# Nanobody swaps against an LL-H family phage holin

The site on this LL-H family phage holin mixes charged and polar helical side chains with hydrophobic residues and exposed backbone. A binder must replace the water around the polar groups with hydrogen bonds of its own while fitting against the nonpolar surface beside them.

Target: MEMEPWLQTLLTILGTILASSGFWAYIQERSKRKAAENKHNNLETQMLIGLAHDRIIYLGMAYIERGYITQDEYENLYEYLYKPYEKLGGNGSAKRIMTEVDQLAIHKSTYNA

Starting nanobody: QVQLVESGGGLVQAGDSLRLACAASGITVEDSARGWFRQAPGKEREYIARILSLTGSTYYADSVKGRYTISRDNAKNTAYLQMNSLKPEDTANYYCAAKDTRRKGRPGDEFDYWGQGTQVTVSS

Predicted starting complex, target first:
């Protein structure tokens, strides 16, 4: 069960070198790279949430002022903007606007005259 | 159990005013859009007005714009329809309706709950 003393000394020296020079430098660099990637992804998500929030409020307020919404407009607003926004953790004023839009009359899309 | 009860209908003369009330139970004005519809004999049901749950924004059909006013009283859980300058063509059975806003993703073509209706008859 006992290792040769020289082998034990050699493994100790190698372990010390790894822990004090190369190993910690590798761990530190890998940690910095992962933190930078996470920060970038978080900023992208925050920007998408912010853009979607602004777009939902702008469109929603326009439909509320008009007093109706078409099926295609509702699909765009709810399915392609609000649902992803909510899944990303969006809330607040956009949620209230969407509640009001759900109460509007639905008009069929008309062809341009 | 959601119930809507209309009242205030009757026989009036052309030019008169009439106020309909719709008392609700089982749902609040904050959780529902309220609307008024009418149906004359031999015709399809016609949208008249609606009031939204959060802002209280009001909308009217062109046929009644300027003559009818929808309102609500949150404390009484009641929606009202004030009808002014009534004409014989306004003769119809008037229905109140509520759209439940507690469920998302249902665009608002159809109201969820309906009253029995109240008759309004306007004679010449």
């Amino acid at each position: 069960m006992e290792m040769e003393p020289w082998l034990q000394t050699l493994l100790t020296i190698l372990g010390t070198i790894l822990a004090s020079s190369g190993f910690w430098a590798y761990i530190q660099e890998r940690s910095k790279r992962k933190a930078a990637e996470n920060k970038h992804n978080n900023l992208e998500t925050q920007m998408l949430i912010g853009l979607a929030h602004d777009r939902i409020i702008y469109l929603g307020m326009a439909y509320i002022e008009r007093g109706y919404i078409t099926q295609d407009e509702y699909e765009n607003l709810y399915e392609y903007l609000y649902k992803p926004y909510e899944k990303l953790g969006g809330n607040g004023s956009a949620k209230r606007i969407m509640t009001e839009v759900d109460q509007l009359a639905i008009h069929k899309s008309t062809y341009n005259a | 159990q959601v119930q809507l009860v209309e009242s205030g209908g009757g026989l009036v003369q052309a030019g008169d005013s009439l106020r309909l009330a719709c008392a609700a139970s089982g749902i609040t004005v904050e959780d529902s859009a309220r609307g008024w519809f009418r149906q004359a004999p031999g015709k399809e049901r016609e949208y008249i007005a609606r009031i939204l749950s959060l802002t209280g924004s009001t909308y009217y059909a062109d046929s009644v714009k300027g003559r009818y006013t929808i309102s609500r009283d949150n404390a009484k859980n009641t929606a009202y329809l004030q009808m002014n300058s009534l004409k014989p063509e306004d003769t119809a059975n008037y229905y109140c309706a509520a759209k439940d806003t507690r469920r998302k993703g249902r665009p608002g073509d159809e109201f969820d709950y309906w009253g029995q209706g109240t008759q309004v008859t306007v004679s010449s």

All structures and binding effects here are computed, and none of the binders has been made or tested. Numbering is sequential along each chain and follows no antibody scheme. Each step makes one swap in the incumbent, the best nanobody so far.

## 1. R103N

R103N in CDR3 leaves computed binding about level. The arginine only grazes target D102, and the asparagine has no persistent contact, so the charge appears to contribute little. The starting design remains the incumbent.

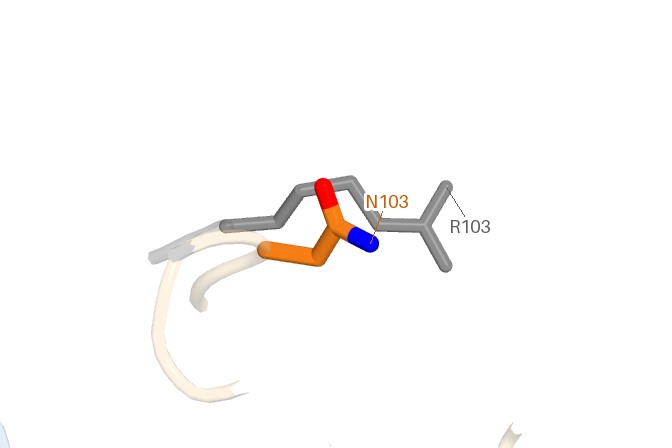
R103N, with the old side chain gray and the new one orange; target residues, blue in close-ups, are too distant to appear here. Here and below, any dashes link polar atoms that lie close in one sampled model; the text goes by what most predictions agree on, which may be fewer bonds.

## 2. R106H

R106H, also in CDR3, ranks about the same and is set aside. Either side chain merely brushes target Y74 and D102, which suggests that arginine gains little from the nearby carboxylate.

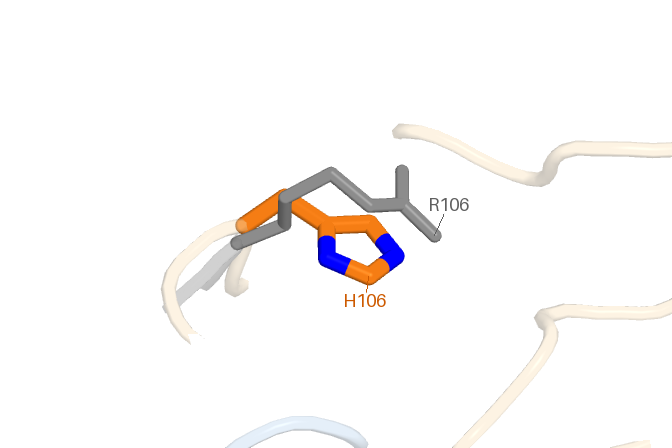
R106H, with no target residue near enough to draw.

## 3. R50H

Predicted binding is stronger with R50H in CDR2, which enters the incumbent. Histidine keeps the hydrogen bond to the backbone of target Q103 and gives up packing against target A105. No new contact explains the gain, though a shorter, less flexible side chain may make the same bond at a lower entropic cost.

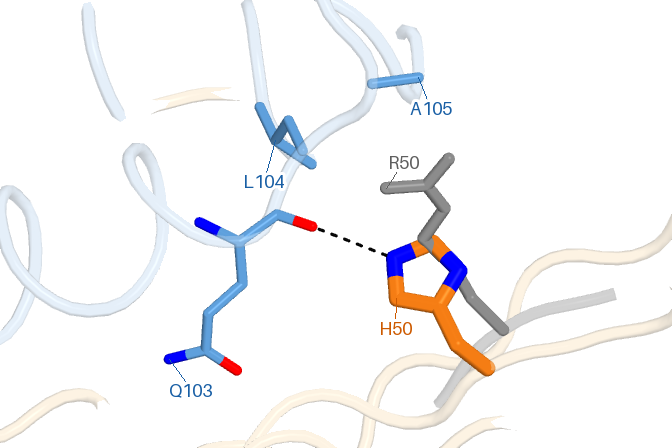
R50H beside target Q103, L104 and A105.

## 4. P107F

The CDR3 swap P107F underperforms in silico and is dropped. Proline rests against target Y74 and I106, and phenylalanine extends that contact to I69 and A105. However, binder G108 loses its backbone hydrogen bond with target L104. The bulky ring, or the loss of proline's rigidity, may shift the loop at a cost that outweighs the added packing.

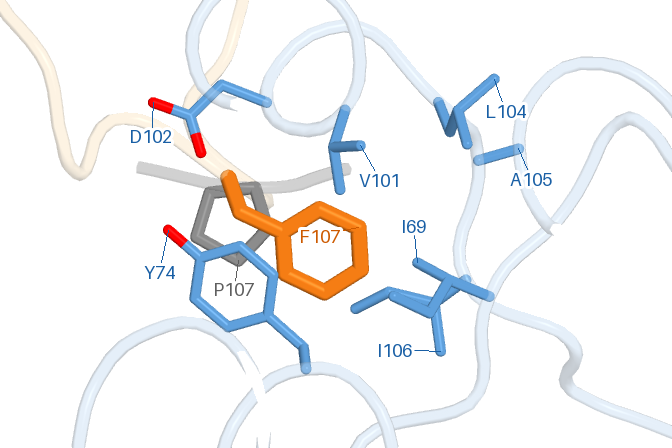
P107F among target residues including I69, Y74, L104, A105 and I106.

## 5. K104R

K104R in CDR3 is computed to be neutral, so lysine stays. Lysine lies against target K95 and T99. Arginine keeps the K95 contact and adds a hydrogen bond to target Y82 and a salt bridge with target E86. Its positive charge also sits close to that of K95, which may offset these gains.

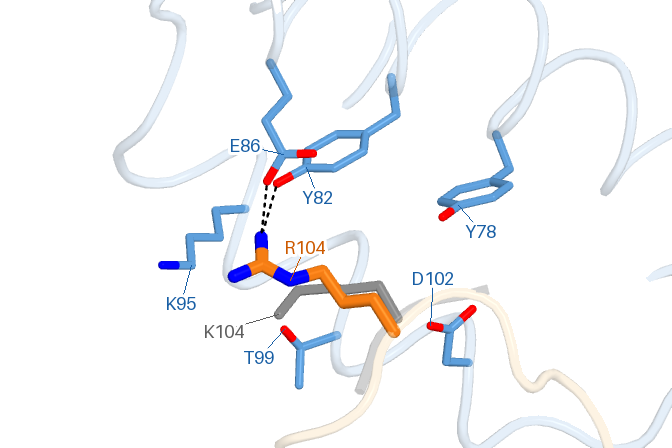
K104R with target residues including Y82, E86, K95 and T99.

## 6. K99N

Computed binding goes down sharply with K99N in CDR3, and the swap is rejected. Lysine donates a hydrogen bond to the backbone of target D102, which asparagine may be too short to reach. The variant has no reliably modelled complex, so its contacts are unknown.

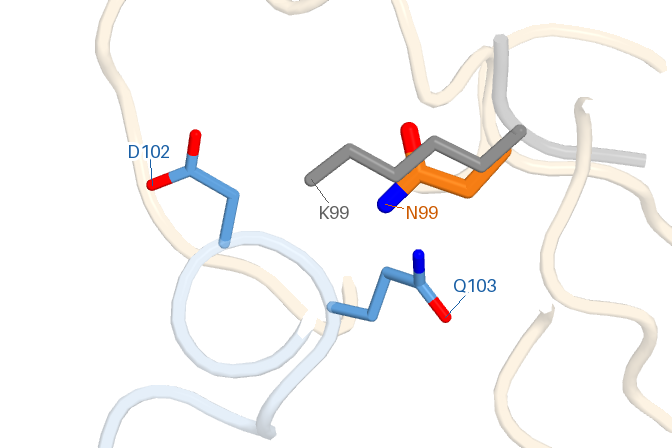
K99N near target D102 and Q103.

## 7. K104F

The CDR3 swap K104F ranks level with the incumbent and is not kept. Phenylalanine retains lysine's contacts with target K95 and T99 and spreads onto Y78, Y82, M98 and D102. Binder S53, T101 and R106 also gain contacts, but G108 again loses its backbone bond to target L104. As with arginine here, a broader set of contacts brings no predicted advantage.

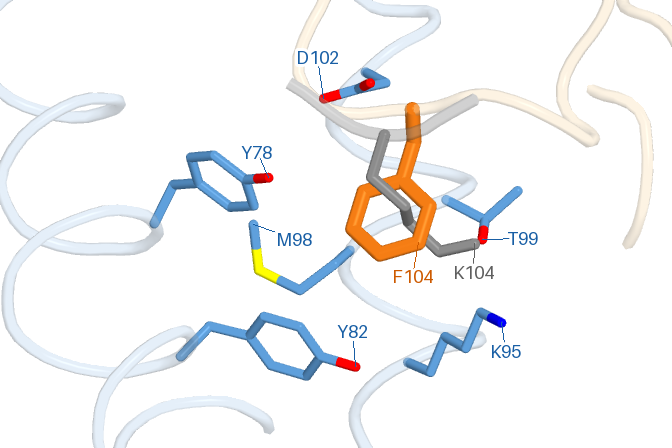
K104F against target Y78, Y82, K95, M98, T99 and D102.

## 8. S53G

S53G in CDR2 ranks far worse and is discarded. Serine hydrogen-bonds to target Q103 through its side chain and to target E100 and Q103 through its backbone. Glycine removes the hydroxyl and may loosen the backbone, although the variant cannot be placed reliably enough to confirm this.

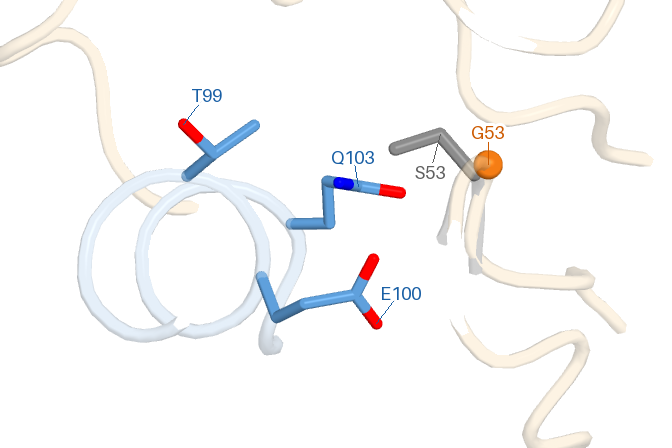
S53G beside target T99, E100 and Q103.

## 9. G105N

Predicted binding holds steady with G105N in CDR3, and the incumbent is unchanged. The backbone hydrogen bond to target D102 survives, and asparagine adds contact with target Y78. Binder S53 also trades a backbone bond to target E100 for a side-chain bond. Position 105 seems to have room for a side chain without needing one.

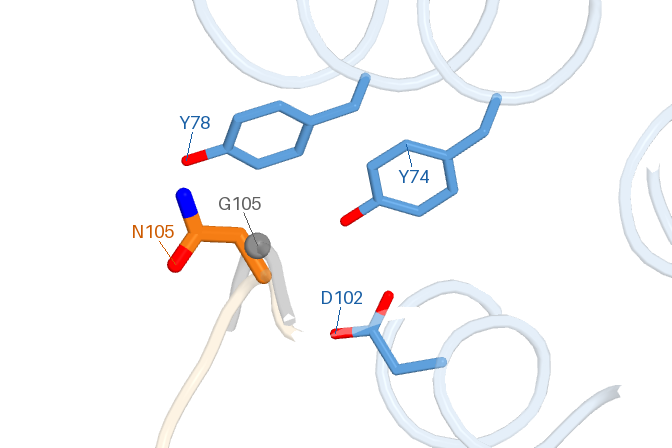
G105N with target Y74, Y78 and D102.

## 10. Y59R

Y59R in CDR2 is computed to be strongly unfavorable and is dropped. Tyrosine hydrogen-bonds to the backbone of target I64 and lies against target G67 and L104. Arginine yields no dependable binding geometry, perhaps because a flexible, charged chain poorly replaces a flat ring on this largely nonpolar patch.

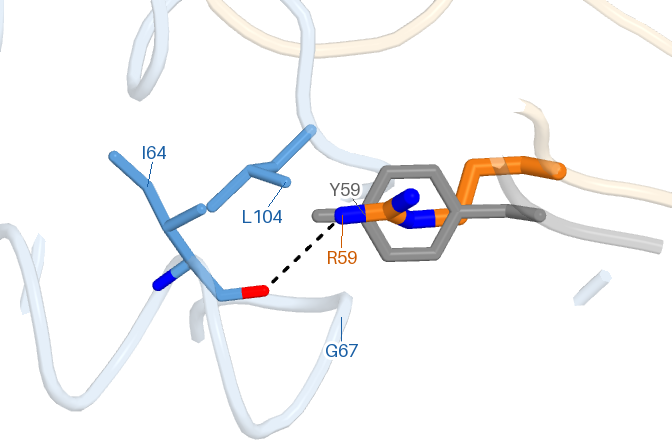
Y59R near target I64, G67 and L104.

## 11. T55S

Computed binding goes up with T55S in CDR2, which joins R50H in the incumbent. Serine preserves threonine's backbone and side-chain hydrogen bonds to target E100 but no longer packs against it, and binder S53 loses its backbone bond to the same residue. These losses do not explain the gain; removing the methyl group may let the hydroxyl approach the carboxylate more easily.

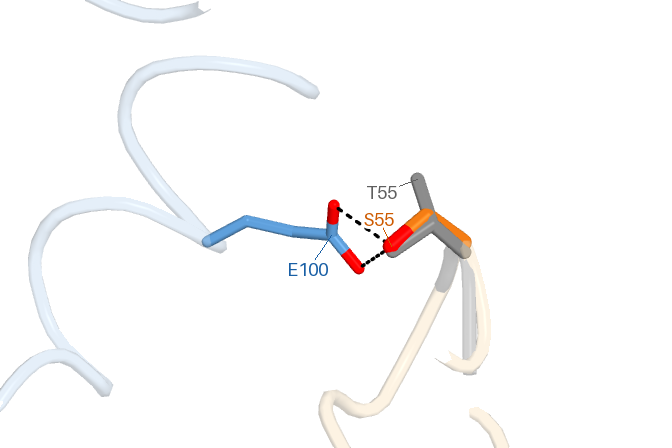
T55S beside target E100.

## 12. L52A

Predicted binding is much weaker with L52A in CDR2, so leucine stays. Leucine nestles against target E100 and Q103, which alanine scarcely reaches. Binder L54 and S55 lose their backbone bonds to E100, and L54 its packing there. New hydrogen bonds from binder Y59 and G105 do not compensate. Leucine's bulk probably helps seat the loop on the helix.

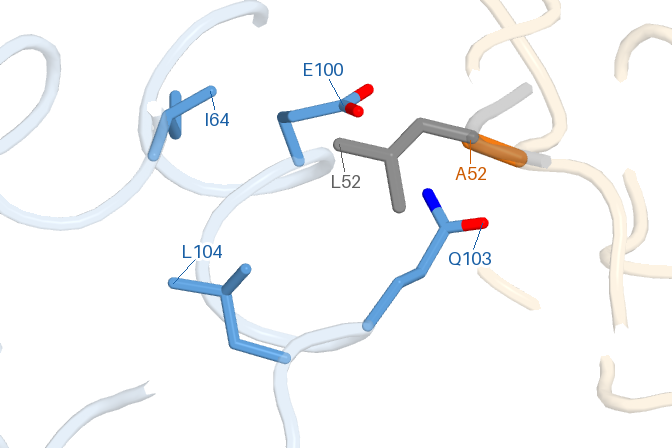
L52A with target I64, E100, Q103 and L104.

## 13. Y59V

Y59V in CDR2 underperforms by a wide margin in silico and is rejected. Valine still touches target G67 but loses the hydrogen bond to I64 and the contact with L104, while binder L52 picks up packing on target I64. Together with Y59R, this suggests that the position needs tyrosine's combination of ring and hydroxyl.

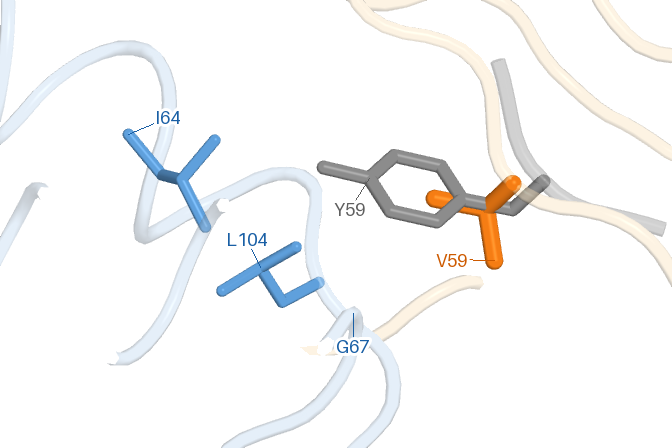
Y59V near target I64, G67 and L104.

## 14. L52Y

With L52Y in CDR2, the design ranks far worse and the incumbent stands. No trustworthy complex emerges to show the new contacts. The rigid phenol may not fit the space that leucine occupies against target E100 and Q103.

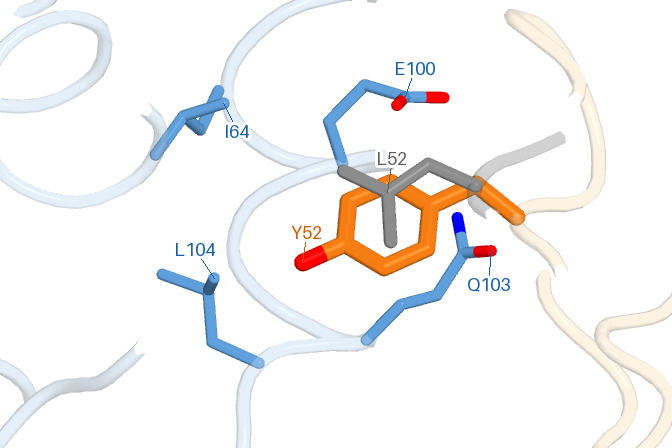
L52Y beside target I64, E100, Q103 and L104.

## 15. R106G

R106G in CDR3 outperforms the incumbent in silico and is carried forward. Glycine, like arginine, only skims target Y74 and D102, but the surrounding contacts change. Binder K104 gains a hydrogen bond to target Y74 and a salt bridge with target D102, and binder T101 replaces L54 against target T99. Binder G105 and G108 give up their backbone bonds to D102.

Since histidine here is neutral in effect, charge removal alone is an unlikely cause. Glycine's small size or backbone freedom probably lets the loop settle differently.

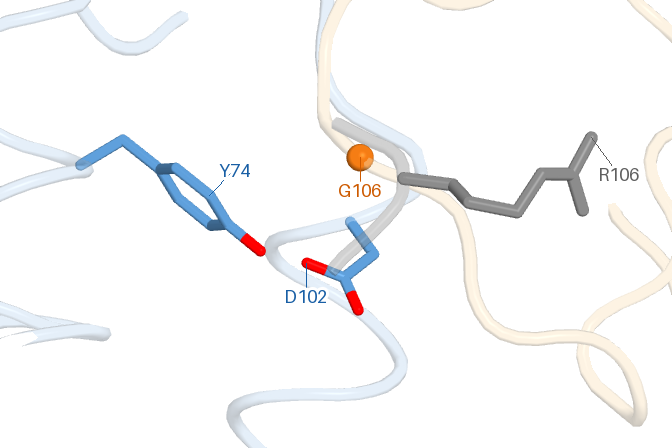
R106G with target Y74 and D102.

## 16. L52F

L52F in CDR2 sends computed binding steeply down and is discarded. Phenylalanine keeps leucine's contacts with target E100 and Q103 and also reaches target L104. Binder Y59 loses its own contact with that leucine, although binder L54 and P107 gain packing. The ring may crowd Y59, and the alanine, tyrosine and phenylalanine results together point to a narrow tolerance for size and shape.

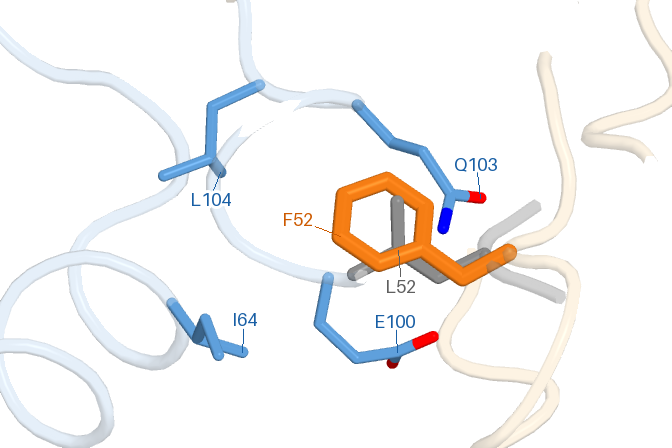
L52F against target I64, E100, Q103 and L104.

## The final design and what the target favors

The best design carries R50H, T55S and R106G. It ranks far better than the start, and its interface is predicted with confidence.

Final nanobody: QVQLVESGGGLVQAGDSLRLACAASGITVEDSARGWFRQAPGKEREYIAHILSLSGSTYYADSVKGRYTISRDNAKNTAYLQMNSLKPEDTANYYCAAKDTRRKGGPGDEFDYWGQGTQVTVSS

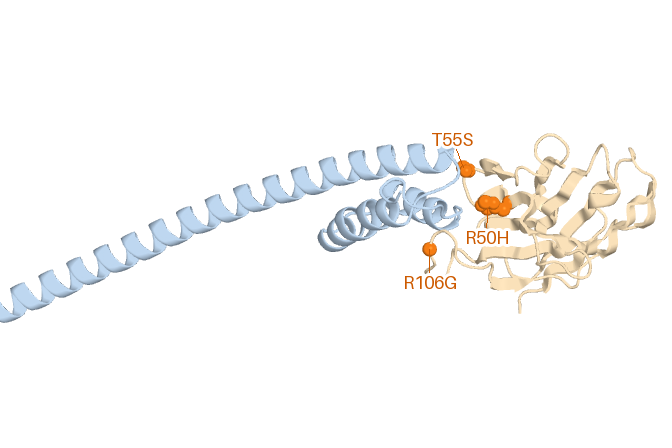
The final complex, with the target pale blue, the binder pale orange and the side chains that differ from the start as orange spheres.

The predictions favor a CDR2 fitted closely to target E100 and Q103, with a medium-sized aliphatic side chain at binder position 52, small hydroxyl-bearing ones at 53 and 55, and a compact hydrogen-bonding histidine at 50. They also favor side chains that reach exposed target backbone: tyrosine at binder 59 for target I64, and lysine at binder 99 for target D102.

Elsewhere in CDR3, they favor glycine at 106 followed by proline at 107, with binder K104 pairing with target D102. Binder positions 103, 104 and 105 tolerate the swaps tried, though all of those precede R106G. The changes to avoid are shrinking binder L52 or making it aromatic, stripping the side chain from S53, shortening K99, replacing the Y59 ring, and adding bulk at 107 at the expense of a backbone hydrogen bond.